Side-chain requirements for an antibody Fv directed at a MaoC-like domain

The target is a MaoC-like domain-containing protein from Alcaligenaceae, with the sequence: MRNTMTQRLEEVSMRVTQADIDIYAELTDDFNPLHVDPAFAATTPMGGTIAHGTLSVNLIWQSLARSLGAAALARIDLDIRFLKPLFAGGAITAGGQPDAAEPDRYEVWVKGADGATLIAGHARLAPITD

The starting binder is an antibody Fv, with the sequences: VH: QVQLQESGPGLVKPSETLSLTCTVSGFISDNDQFHWVRQAPGKGLEWLGVIFYPGYKSYNTPFTSRLTISVDTSKNQFSLKLSSVTAADTAVYYCARSHNGLIDHWGQGTLVTVSS VL: EIVLTQSPDFQSVTPKEKVTITCRASQSIKKRLHWYQQKPDQSPKLLIKHRSTLESGIPSRFSGSGSGTDFTLTINSLEAEDAATYYCQQNKRFPYTFGQGTKLEIK

A model of the two together, with the target as the first chain:
């Protein structure tokens, strides 16, 4: 992919269940009880378990890969912030659009089903030198 | 990287409150939890409870009525208060850090003796 | 509450021998079983994490295996410095629990 970017990224959606979170914990060895212990999580002000933030970040990478091709990922610097948690059972959509102020990057996001932004940031694509 | 150090009185009178502080140095992440674990002389390790920075907690069942774990975010400290102590509470008290649920760092421990 | 039962409680061993310590959980804990070594007058030290992964700096003579409810710590050729008490610990759910400990002494 060249640095000229004019199109919105292809969106990627997922409903994230407790089973998905448990599998992700096994893959990452991140067993923070807020993700994997529903009885404990219910006693906190969260009221329920939450997904690992990096589970949602993976959807941004998928959106980028589908839109720009898998080879382009090696040239991408991703800079994002976690704004709101994703509760077990919630649905999310990752996407992005060209940054109006910066021609070499996309604005990227993960949004919940209600439209709330859970993750926001930028994906900067390094130029191709021929 | 992360270091933990217990501090507090080494002698406590029966029926009074045992009070300890753990000072944490190094980076504290949102995926860190802080634990108190004790070991009576010649005995095994006994998990007392945990606090998530800045405030969520879980206590081991025998201690729910006597134990308070708290955090002082301005000092990077968390504390233990165990009320109504008896000789059975004489132990080495450890603070510990878990990252992603795994306890991987321990303080040096401090002996607390409950005696008149 | 998940109860961890270690076996044996105590073992006197000759250097260079293979040592096996077992830990049995009262219910499945998948790979959420960790091993700690505690030498006399010292704090516990993480030895093996997530059933079978050696912590950095731990000699390769130590290994962990098992699944579900039955777990094993193995020391393939015991050295004098391995005289210690060994604890298994589960982090599947609160309360976190330790086994009662296995004390190894050199014969």
């Amino acid at each position: 992919m060249r640095n000229t970017m004019t199109q919105r990224l292809e969106e990627v959606s997922m409903r994230v269940t407790q089973a998905d979170i448990d599998i992700y914990a096994e893959l990452t060895d991140d067993f923070n009880p807020l993700h994997v212990d529903p009885a404990f999580a219910a006693t906190t002000p969260m009221g329920g378990t939450i997904a690992h933030g990096t589970l949602s970040v993976n959807l941004i990478w998928q959106s980028l890969a589908r839109s720009l091709g898998a080879a382009a990922l090696a040239r991408i610097d991703l800079d994002i912030r976690f704004l709101k948690p994703l509760f077990a059972g919630g649905a999310i959509t990752a996407g992005g659009q060209p940054d109006a102020a910066e021609p070499d990057r996309y604005e990227v996001w993960v949004k919940g089903a209600d439209g709330a932004t859970l993750i926001a940031g930028h994906a900067r694509l390094a130029p191709i030198t021929d | 990287q992360v270091q933990l150090q217990e501090s507090g009185p080494g002698l406590v009178k029966p029926s009074e409150t045992l009070s300890l502080t753990c000072t944490v140095s190094g980076f504290i992440s949102d995926n860190d939890q802080f634990h108190w674990v004790r070991q009576a002389p010649g005995k095994g390790l006994e998990w007392l409870g945990v606090i998530f920075y800045p405030g969520y907690k879980s206590y081991n069942t025998p201690f729910t009525s006597r134990l308070t774990i708290s955090v002082d975010t301005s000092k990077n400290q968390f504390s233990l208060k165990l009320s109504s102590v008896t000789a059975a509470d004489t132990a080495v008290y450890y603070c510990a850090r878990s990252h992603n649920g795994l306890i991987d760092h321990w303080g040096q421990g401090t002996l607390v003796t409950v005696s008149s | 509450e998940i109860v961890l039962t270690q076996s044996p409680d105590f073992q006197s061993v000759t250097p260079k021998e293979k040592v096996t310590i077992t830990c049995r959980a009262s219910q499945s804990i998948k790979k959420r079983l960790h091993w700690y070594q505690q030498k006399p007058d010292q704090s516990p030290k993480l030895l093996i994490k997530h059933r079978s992964t050696l912590e950095s700096g731990i000699p390769s003579r130590f290994s962990g295996s098992g699944s579900g409810t039955d777990f094993t710590l193995t020391i393939n050729s015991l050295e004098a410095e391995d005289a210690a008490t060994y604890y298994c610990q589960q982090n599947k759910r609160f309360p976190y629990t330790f086994g009662q400990g296995t004390k190894l002494e050199i014969k």

Every structure here is a prediction, and every verdict on binding is computed from the modelled interface rather than measured. The prefixes H: and L: mark the binder's heavy and light chains, unprefixed residues belong to the target, and numbering runs sequentially along each chain.

The site lies between Glu26 and Met46, a stretch of helices and loops. One part is acidic, with Glu26, Asp29 and Asp30 preceding the aromatic Phe31. In the starting design it meets H:Asn100, L:Lys31, L:Arg32 and L:His50. The other part is largely nonpolar, comprising Pro33, Leu34, Phe40, Thr44 and Pro45, and is covered by H:Phe52, H:Tyr56, H:Ser58 and L:Phe94. Each variant is made from, and compared with, the best design so far, called the parent.

(1) Applied to the starting design, H:Y56K/H:K57R is predicted to disfavor binding strongly. In CDR-H2, H:Tyr56 lies against Leu34, Thr44 and Pro45, whereas H:Lys57 only grazes Phe40. The variant cannot be placed reliably on the target. Exchanging an aromatic ring for a charge on this largely nonpolar surface is a plausible cause, although the two mutations are not separated. Neither is kept.

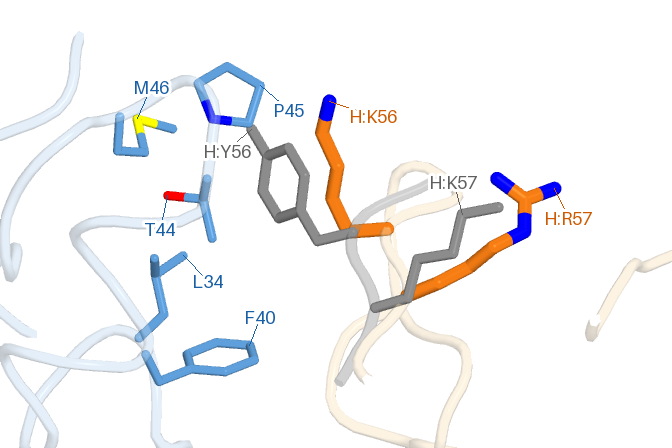
H:Y56K/H:K57R beside Leu34, Phe40, Thr44, Pro45 and Met46, with old side chains in gray, new ones in orange and target residues in blue. Only one of the repeated predictions is pictured each time, with dashes for its possible hydrogen bonds; the description keeps to bonds found in a majority of the models.

(2) The H:K57T variant's engagement with the target is predicted to intensify, and it becomes the parent. Threonine, like the lysine before it, makes only marginal contact with Phe40, so the contacts do not explain the gain. A shorter, β-branched residue may steady CDR-H2 between the interface residues H:Tyr56 and H:Ser58.

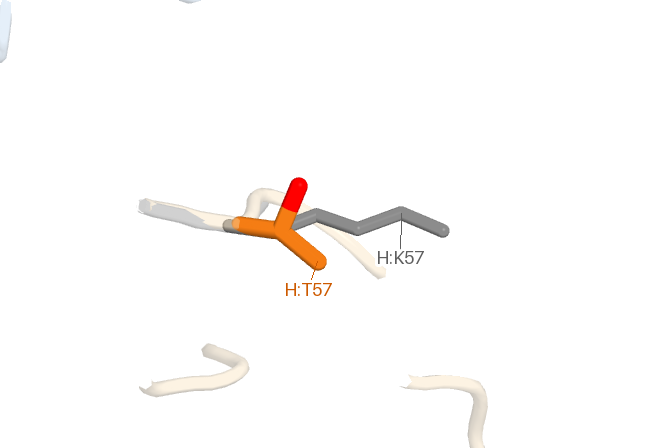
H:K57T, with no target residue near enough to be drawn.

(3) The H:N31H mutant looks like a step backward in the model and is set aside. H:Asn31, in CDR-H1, forms a hydrogen bond with Asn32. Histidine loses that bond and merely brushes Asp30. Although imidazole can also donate and accept hydrogen bonds, the compact amide seems better shaped for this polar loop.

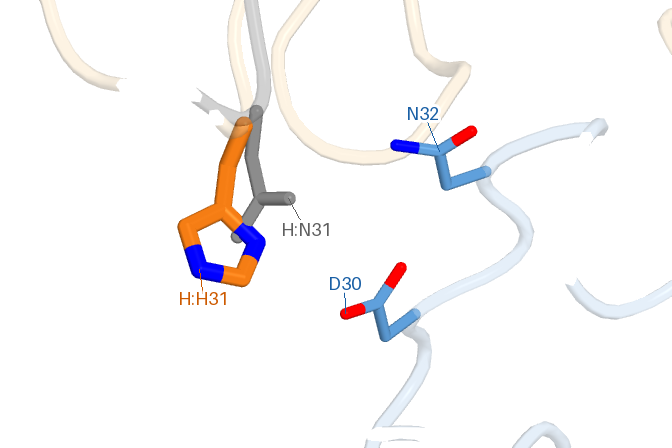
H:N31H with target residues Asp30 and Asn32.

(4) H:D30S/H:G101S appears highly detrimental to predicted binding, and the parent stands. H:Asp30 in CDR-H1 has no persistent contact with the target, while H:Gly101 in CDR-H3 sits just within reach of Phe31, Asn32 and Pro33. No dependable bound arrangement emerges for the variant. Even a small side chain at H:101 might crowd the target loop or alter a backbone conformation that needs glycine, but an effect of H:D30S cannot be excluded.

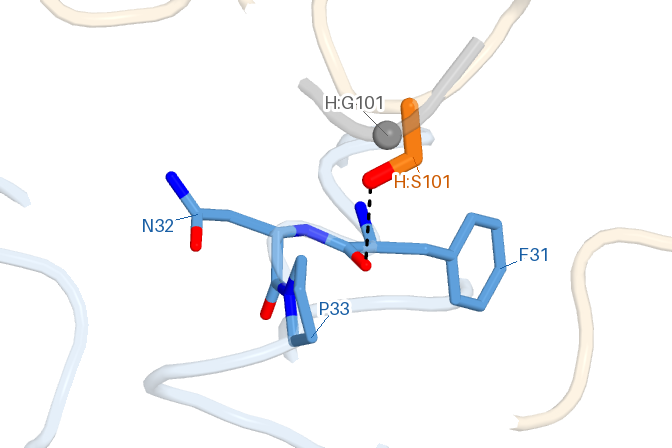
H:G101S next to Phe31, Asn32 and Pro33.

(5) H:S58G/L:H50G is expected to weaken binding greatly and is not carried forward. In the parent, H:Ser58 rests on Phe40, and L:His50 of CDR-L2 on Asp29 and Phe31. The glycines leave only a trace of the first contact and nothing steady of the others. H:Tyr56 also loses Thr44, and L:Lys31 loses both its salt bridge to Asp29 and its hydrogen bond to the Glu26 backbone. Removing the two side chains seems to loosen both parts of the interface, despite a new hydrogen bond from H:Asn31 to Asp30.

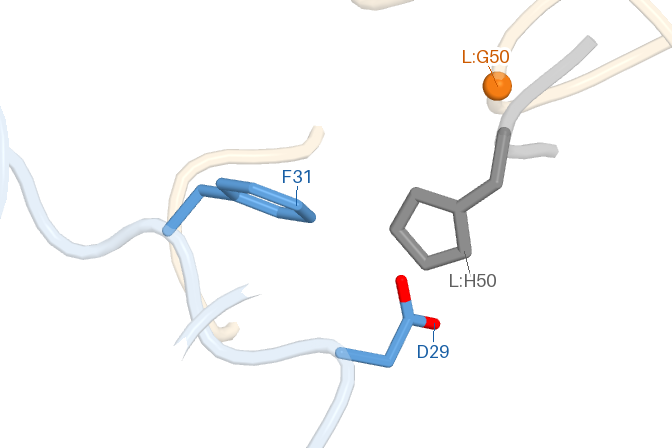
L:H50G with Asp29 and Phe31.

(6) Applied to the parent, H:S58Y/H:G101S strongly disfavors binding in the prediction and is discarded. The mutations add bulk where H:Ser58 meets Phe40 and where H:Gly101 approaches Phe31, Asn32 and Pro33, and the resulting complex is too uncertain to assign contacts. Both variants carrying H:Ser101 thus fare alike, which casts suspicion on that residue without isolating it.

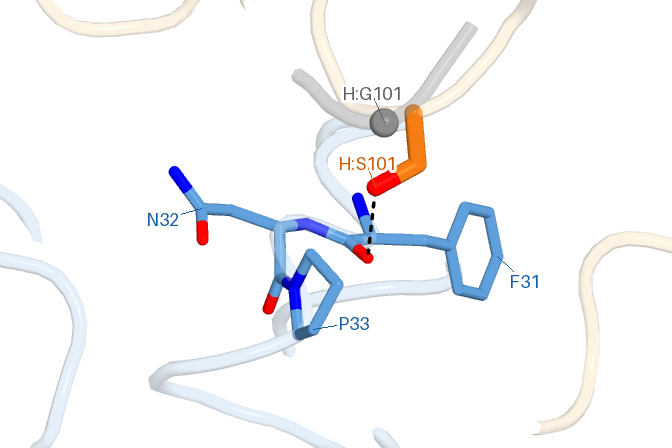
H:G101S and the target's Phe31, Asn32 and Pro33.

(7) The H:P54E/L:F94L variant's modelled engagement with the target likely intensifies, and both mutations pass into the parent. In CDR-L3, L:Leu94 packs against Pro33 and Phe40 as phenylalanine does, and its backbone forms a hydrogen bond to Asp37, also seen in the starting design. An aromatic ring therefore seems dispensable here. In CDR-H2, H:Glu54 lightly touches Leu34 where proline has no lasting contact, and H:Asn31 gains a hydrogen bond to Asp30. The benefit cannot be assigned to either mutation alone.

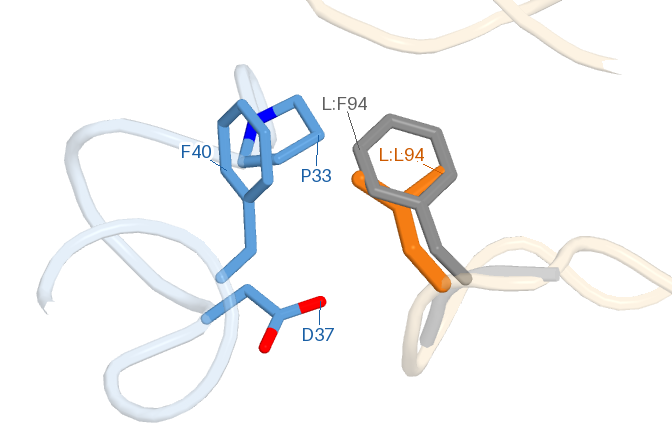
L:F94L among Pro33, Asp37 and Phe40.

(8) The L:L94T mutant looks like a large step backward in predicted binding, so leucine stays. Threonine retains the backbone hydrogen bond to Asp37 and adds another bond to the same residue, while L:Arg32 gains a salt bridge with Glu26. However, the packing against Pro33 and Phe40 disappears. Covering these two nonpolar rings is apparently worth more than the added polar interactions.

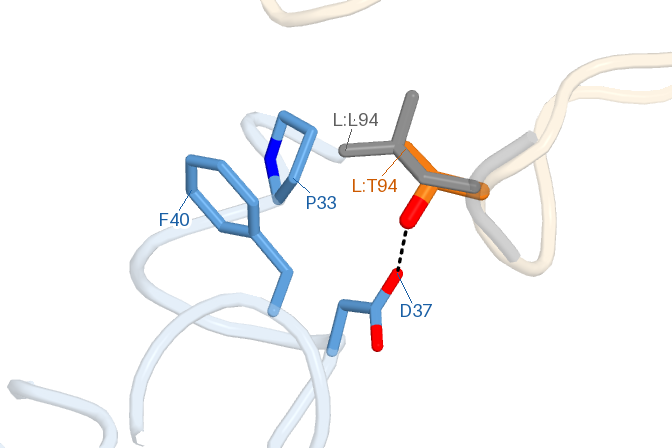
L:L94T with Pro33, Asp37 and Phe40.

(9) L:R93H appears inconsequential for computed binding, and the parent is retained. L:Arg93 in CDR-L3 donates a hydrogen bond to the Val36 backbone and lies against Asp37, whereas histidine only skims Asp37. The arginine contacts may contribute little overall, perhaps because ordering a long, flexible side chain offsets their benefit.

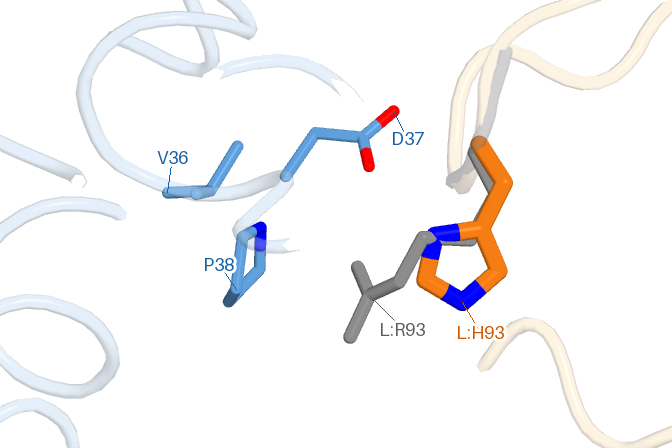
L:R93H beside Val36, Asp37 and Pro38.

(10) L:N91L is expected to weaken binding and is not adopted. L:Asn91 in CDR-L3 has only a glancing contact with Phe31, and leucine makes no consistent contact. Elsewhere, L:Lys31 stops packing against Phe31, and L:His50 against Asp29. The effect may therefore be indirect, with asparagine helping to position the neighboring light-chain loops.

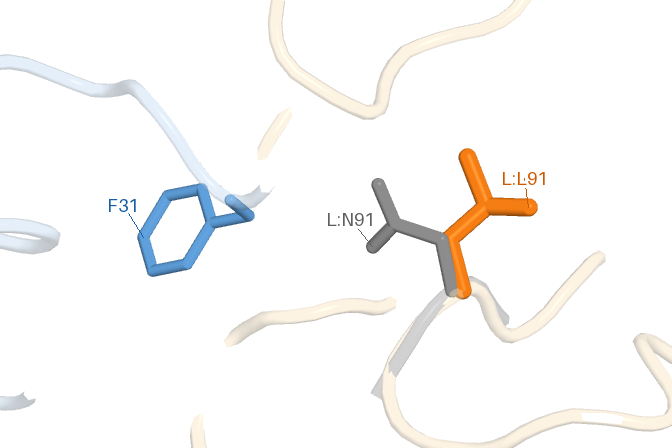
L:N91L and target residue Phe31.

(11) Applied to the parent, H:Y56N is predicted to disfavor binding severely, and tyrosine is kept. Its ring spans Leu34, Thr44 and Pro45, while the smaller, more polar asparagine reaches only Thr44. This single mutation suggests that the patch needs a broad packing surface, consistent with the lysine-containing variant in paragraph 1.

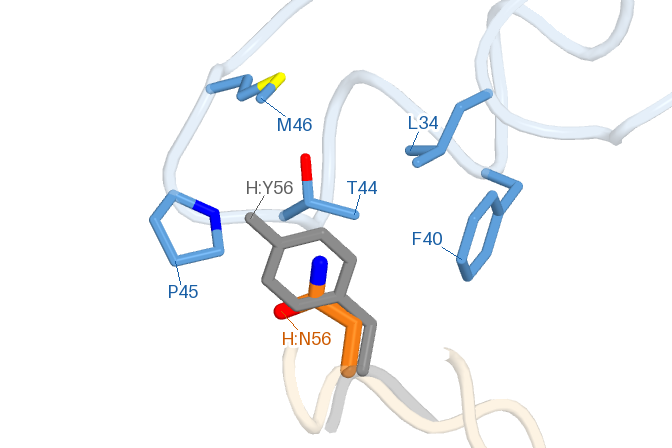
H:Y56N with Leu34, Phe40, Thr44, Pro45 and Met46.

(12) The H:N31L/L:N91K variant's predicted engagement with the target fades sharply, leaving the parent in place. H:Asn31 by now bonds to both Asp30 and Asn32 and packs against the latter, and a leucine side chain cannot form such hydrogen bonds. Lysine meanwhile brings length and charge to the spot where L:Asn91 grazes Phe31. The variant yields no trustworthy complex. Each position has already proved sensitive to a single replacement, so either mutation or both may be responsible.

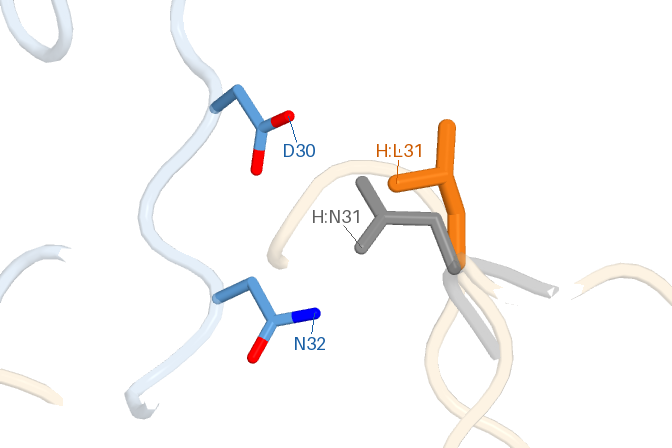
H:N31L near Asp30 and Asn32, with the variant laid onto the parent's pose.

(13) The H:N100R mutant looks like an improvement in the model and becomes the parent. Asparagine at this CDR-H3 position lies against Asp30 and forms a main-chain hydrogen bond with Phe31. Arginine keeps both, reaches the Thr28 backbone with a new hydrogen bond, and restores the main-chain bond to Asn32 found in the starting design. H:Tyr56 also extends its packing to Met46. A long, positively charged donor plausibly suits this acidic stretch, although it forms no salt bridge in the model.

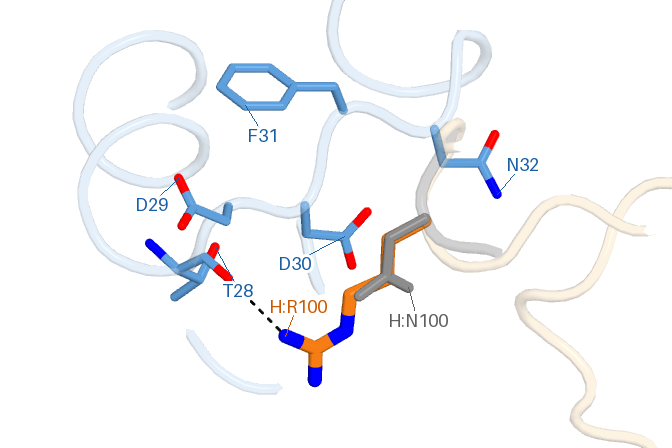
H:N100R alongside Thr28, Asp29, Asp30, Phe31 and Asn32.

(14) L:L94N appears very detrimental to modelled binding and is rejected. Asparagine preserves the backbone hydrogen bond to Asp37 but gives up Pro33 and Phe40, and H:Tyr56 loses Met46. Because asparagine broadly resembles leucine in shape, the result points to nonpolar character as the important property at L:94.

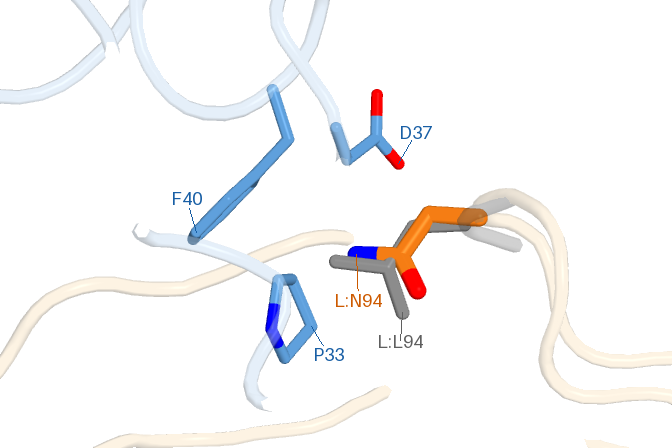
L:L94N beside Pro33, Asp37 and Phe40.

(15) L:H50N is expected to leave binding much as it is, and the parent is unchanged. Asparagine trades histidine's packing against Asp29 and Phe31 for a hydrogen bond to Asp29, while L:Lys31 loses its salt bridge to Asp29 and its contact with Phe31. The new bond may offset these losses, a compensation unavailable to the glycine in variant 5.

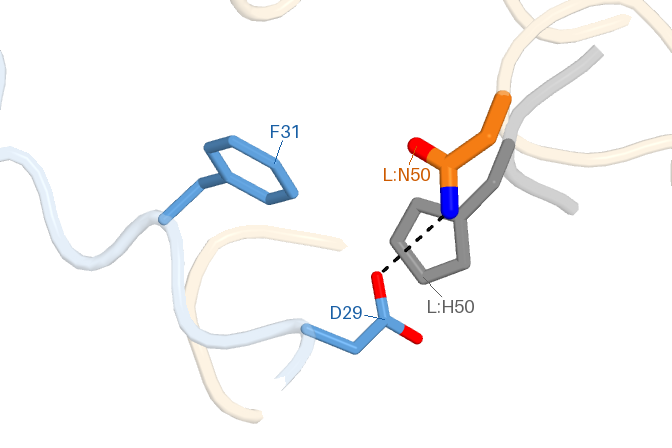
L:H50N next to Asp29 and Phe31.

(16) Applied to the parent, L:L94D is computed to disfavor binding heavily and is not kept. Leucine covers Pro33 and Phe40 and bonds to Asp37 through its backbone, but with aspartate the Fv finds no well-defined position on the target. A carboxylate would probably be costly to bury against those rings, and may also be repelled by Asp37.

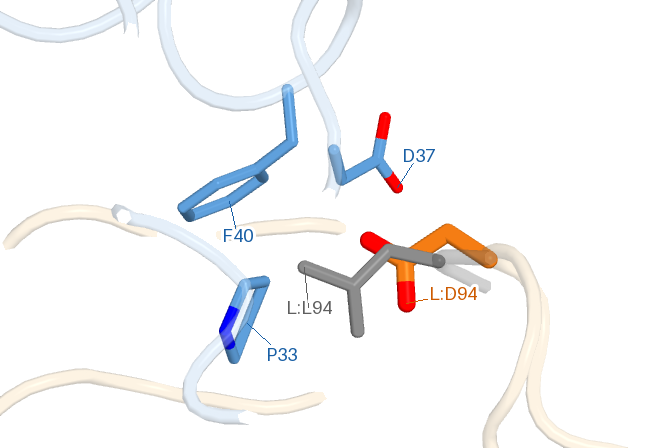
L:L94D and the target's Pro33, Asp37 and Phe40.

The best design overall is variant 13, which carries H:P54E/H:K57T/H:N100R/L:F94L. Its interface is modelled with confidence, and it is predicted to bind far better than the starting design. Its sequences are: VH: QVQLQESGPGLVKPSETLSLTCTVSGFISDNDQFHWVRQAPGKGLEWLGVIFYEGYTSYNTPFTSRLTISVDTSKNQFSLKLSSVTAADTAVYYCARSHRGLIDHWGQGTLVTVSS VL: EIVLTQSPDFQSVTPKEKVTITCRASQSIKKRLHWYQQKPDQSPKLLIKHRSTLESGIPSRFSGSGSGTDFTLTINSLEAEDAATYYCQQNKRLPYTFGQGTKLEIK

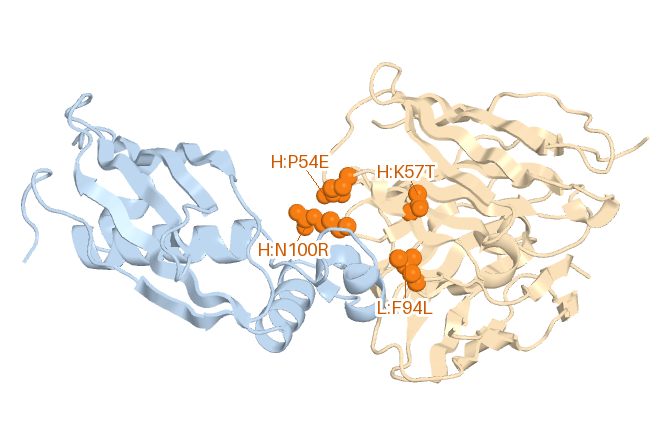
The final complex, with the target in pale blue, the binder in pale orange and side chains that differ from the start as orange spheres.

Taken together, the predictions favor a binder that covers the target's nonpolar surface. The clearest requirements are a hydrophobic residue, leucine or phenylalanine, at L:94 against Pro33 and Phe40, and a broad side chain such as tyrosine at H:56 across Leu34, Thr44, Pro45 and Met46. H:Phe52, H:Ser58 and L:Tyr96 complete this packing, although none is tested alone. Threonine is preferred to lysine at the adjacent H:57.

On the acidic side, the predictions favor well-placed hydrogen-bond donors: arginine at H:100 reaching Thr28, and asparagine at H:31 bridging Asp30 and Asn32. In the final model L:Lys31 also pairs with Glu26 and Asp29. There is some latitude at L:93, which accepts histidine, and at L:50, which accepts asparagine. The models argue against polar or charged residues at L:94, loss of the ring at H:56, and replacement of H:Asn31 or L:Asn91. On the weaker evidence of paired mutations, they also discourage adding a side chain at H:Gly101 or reducing both H:58 and L:50 to glycine.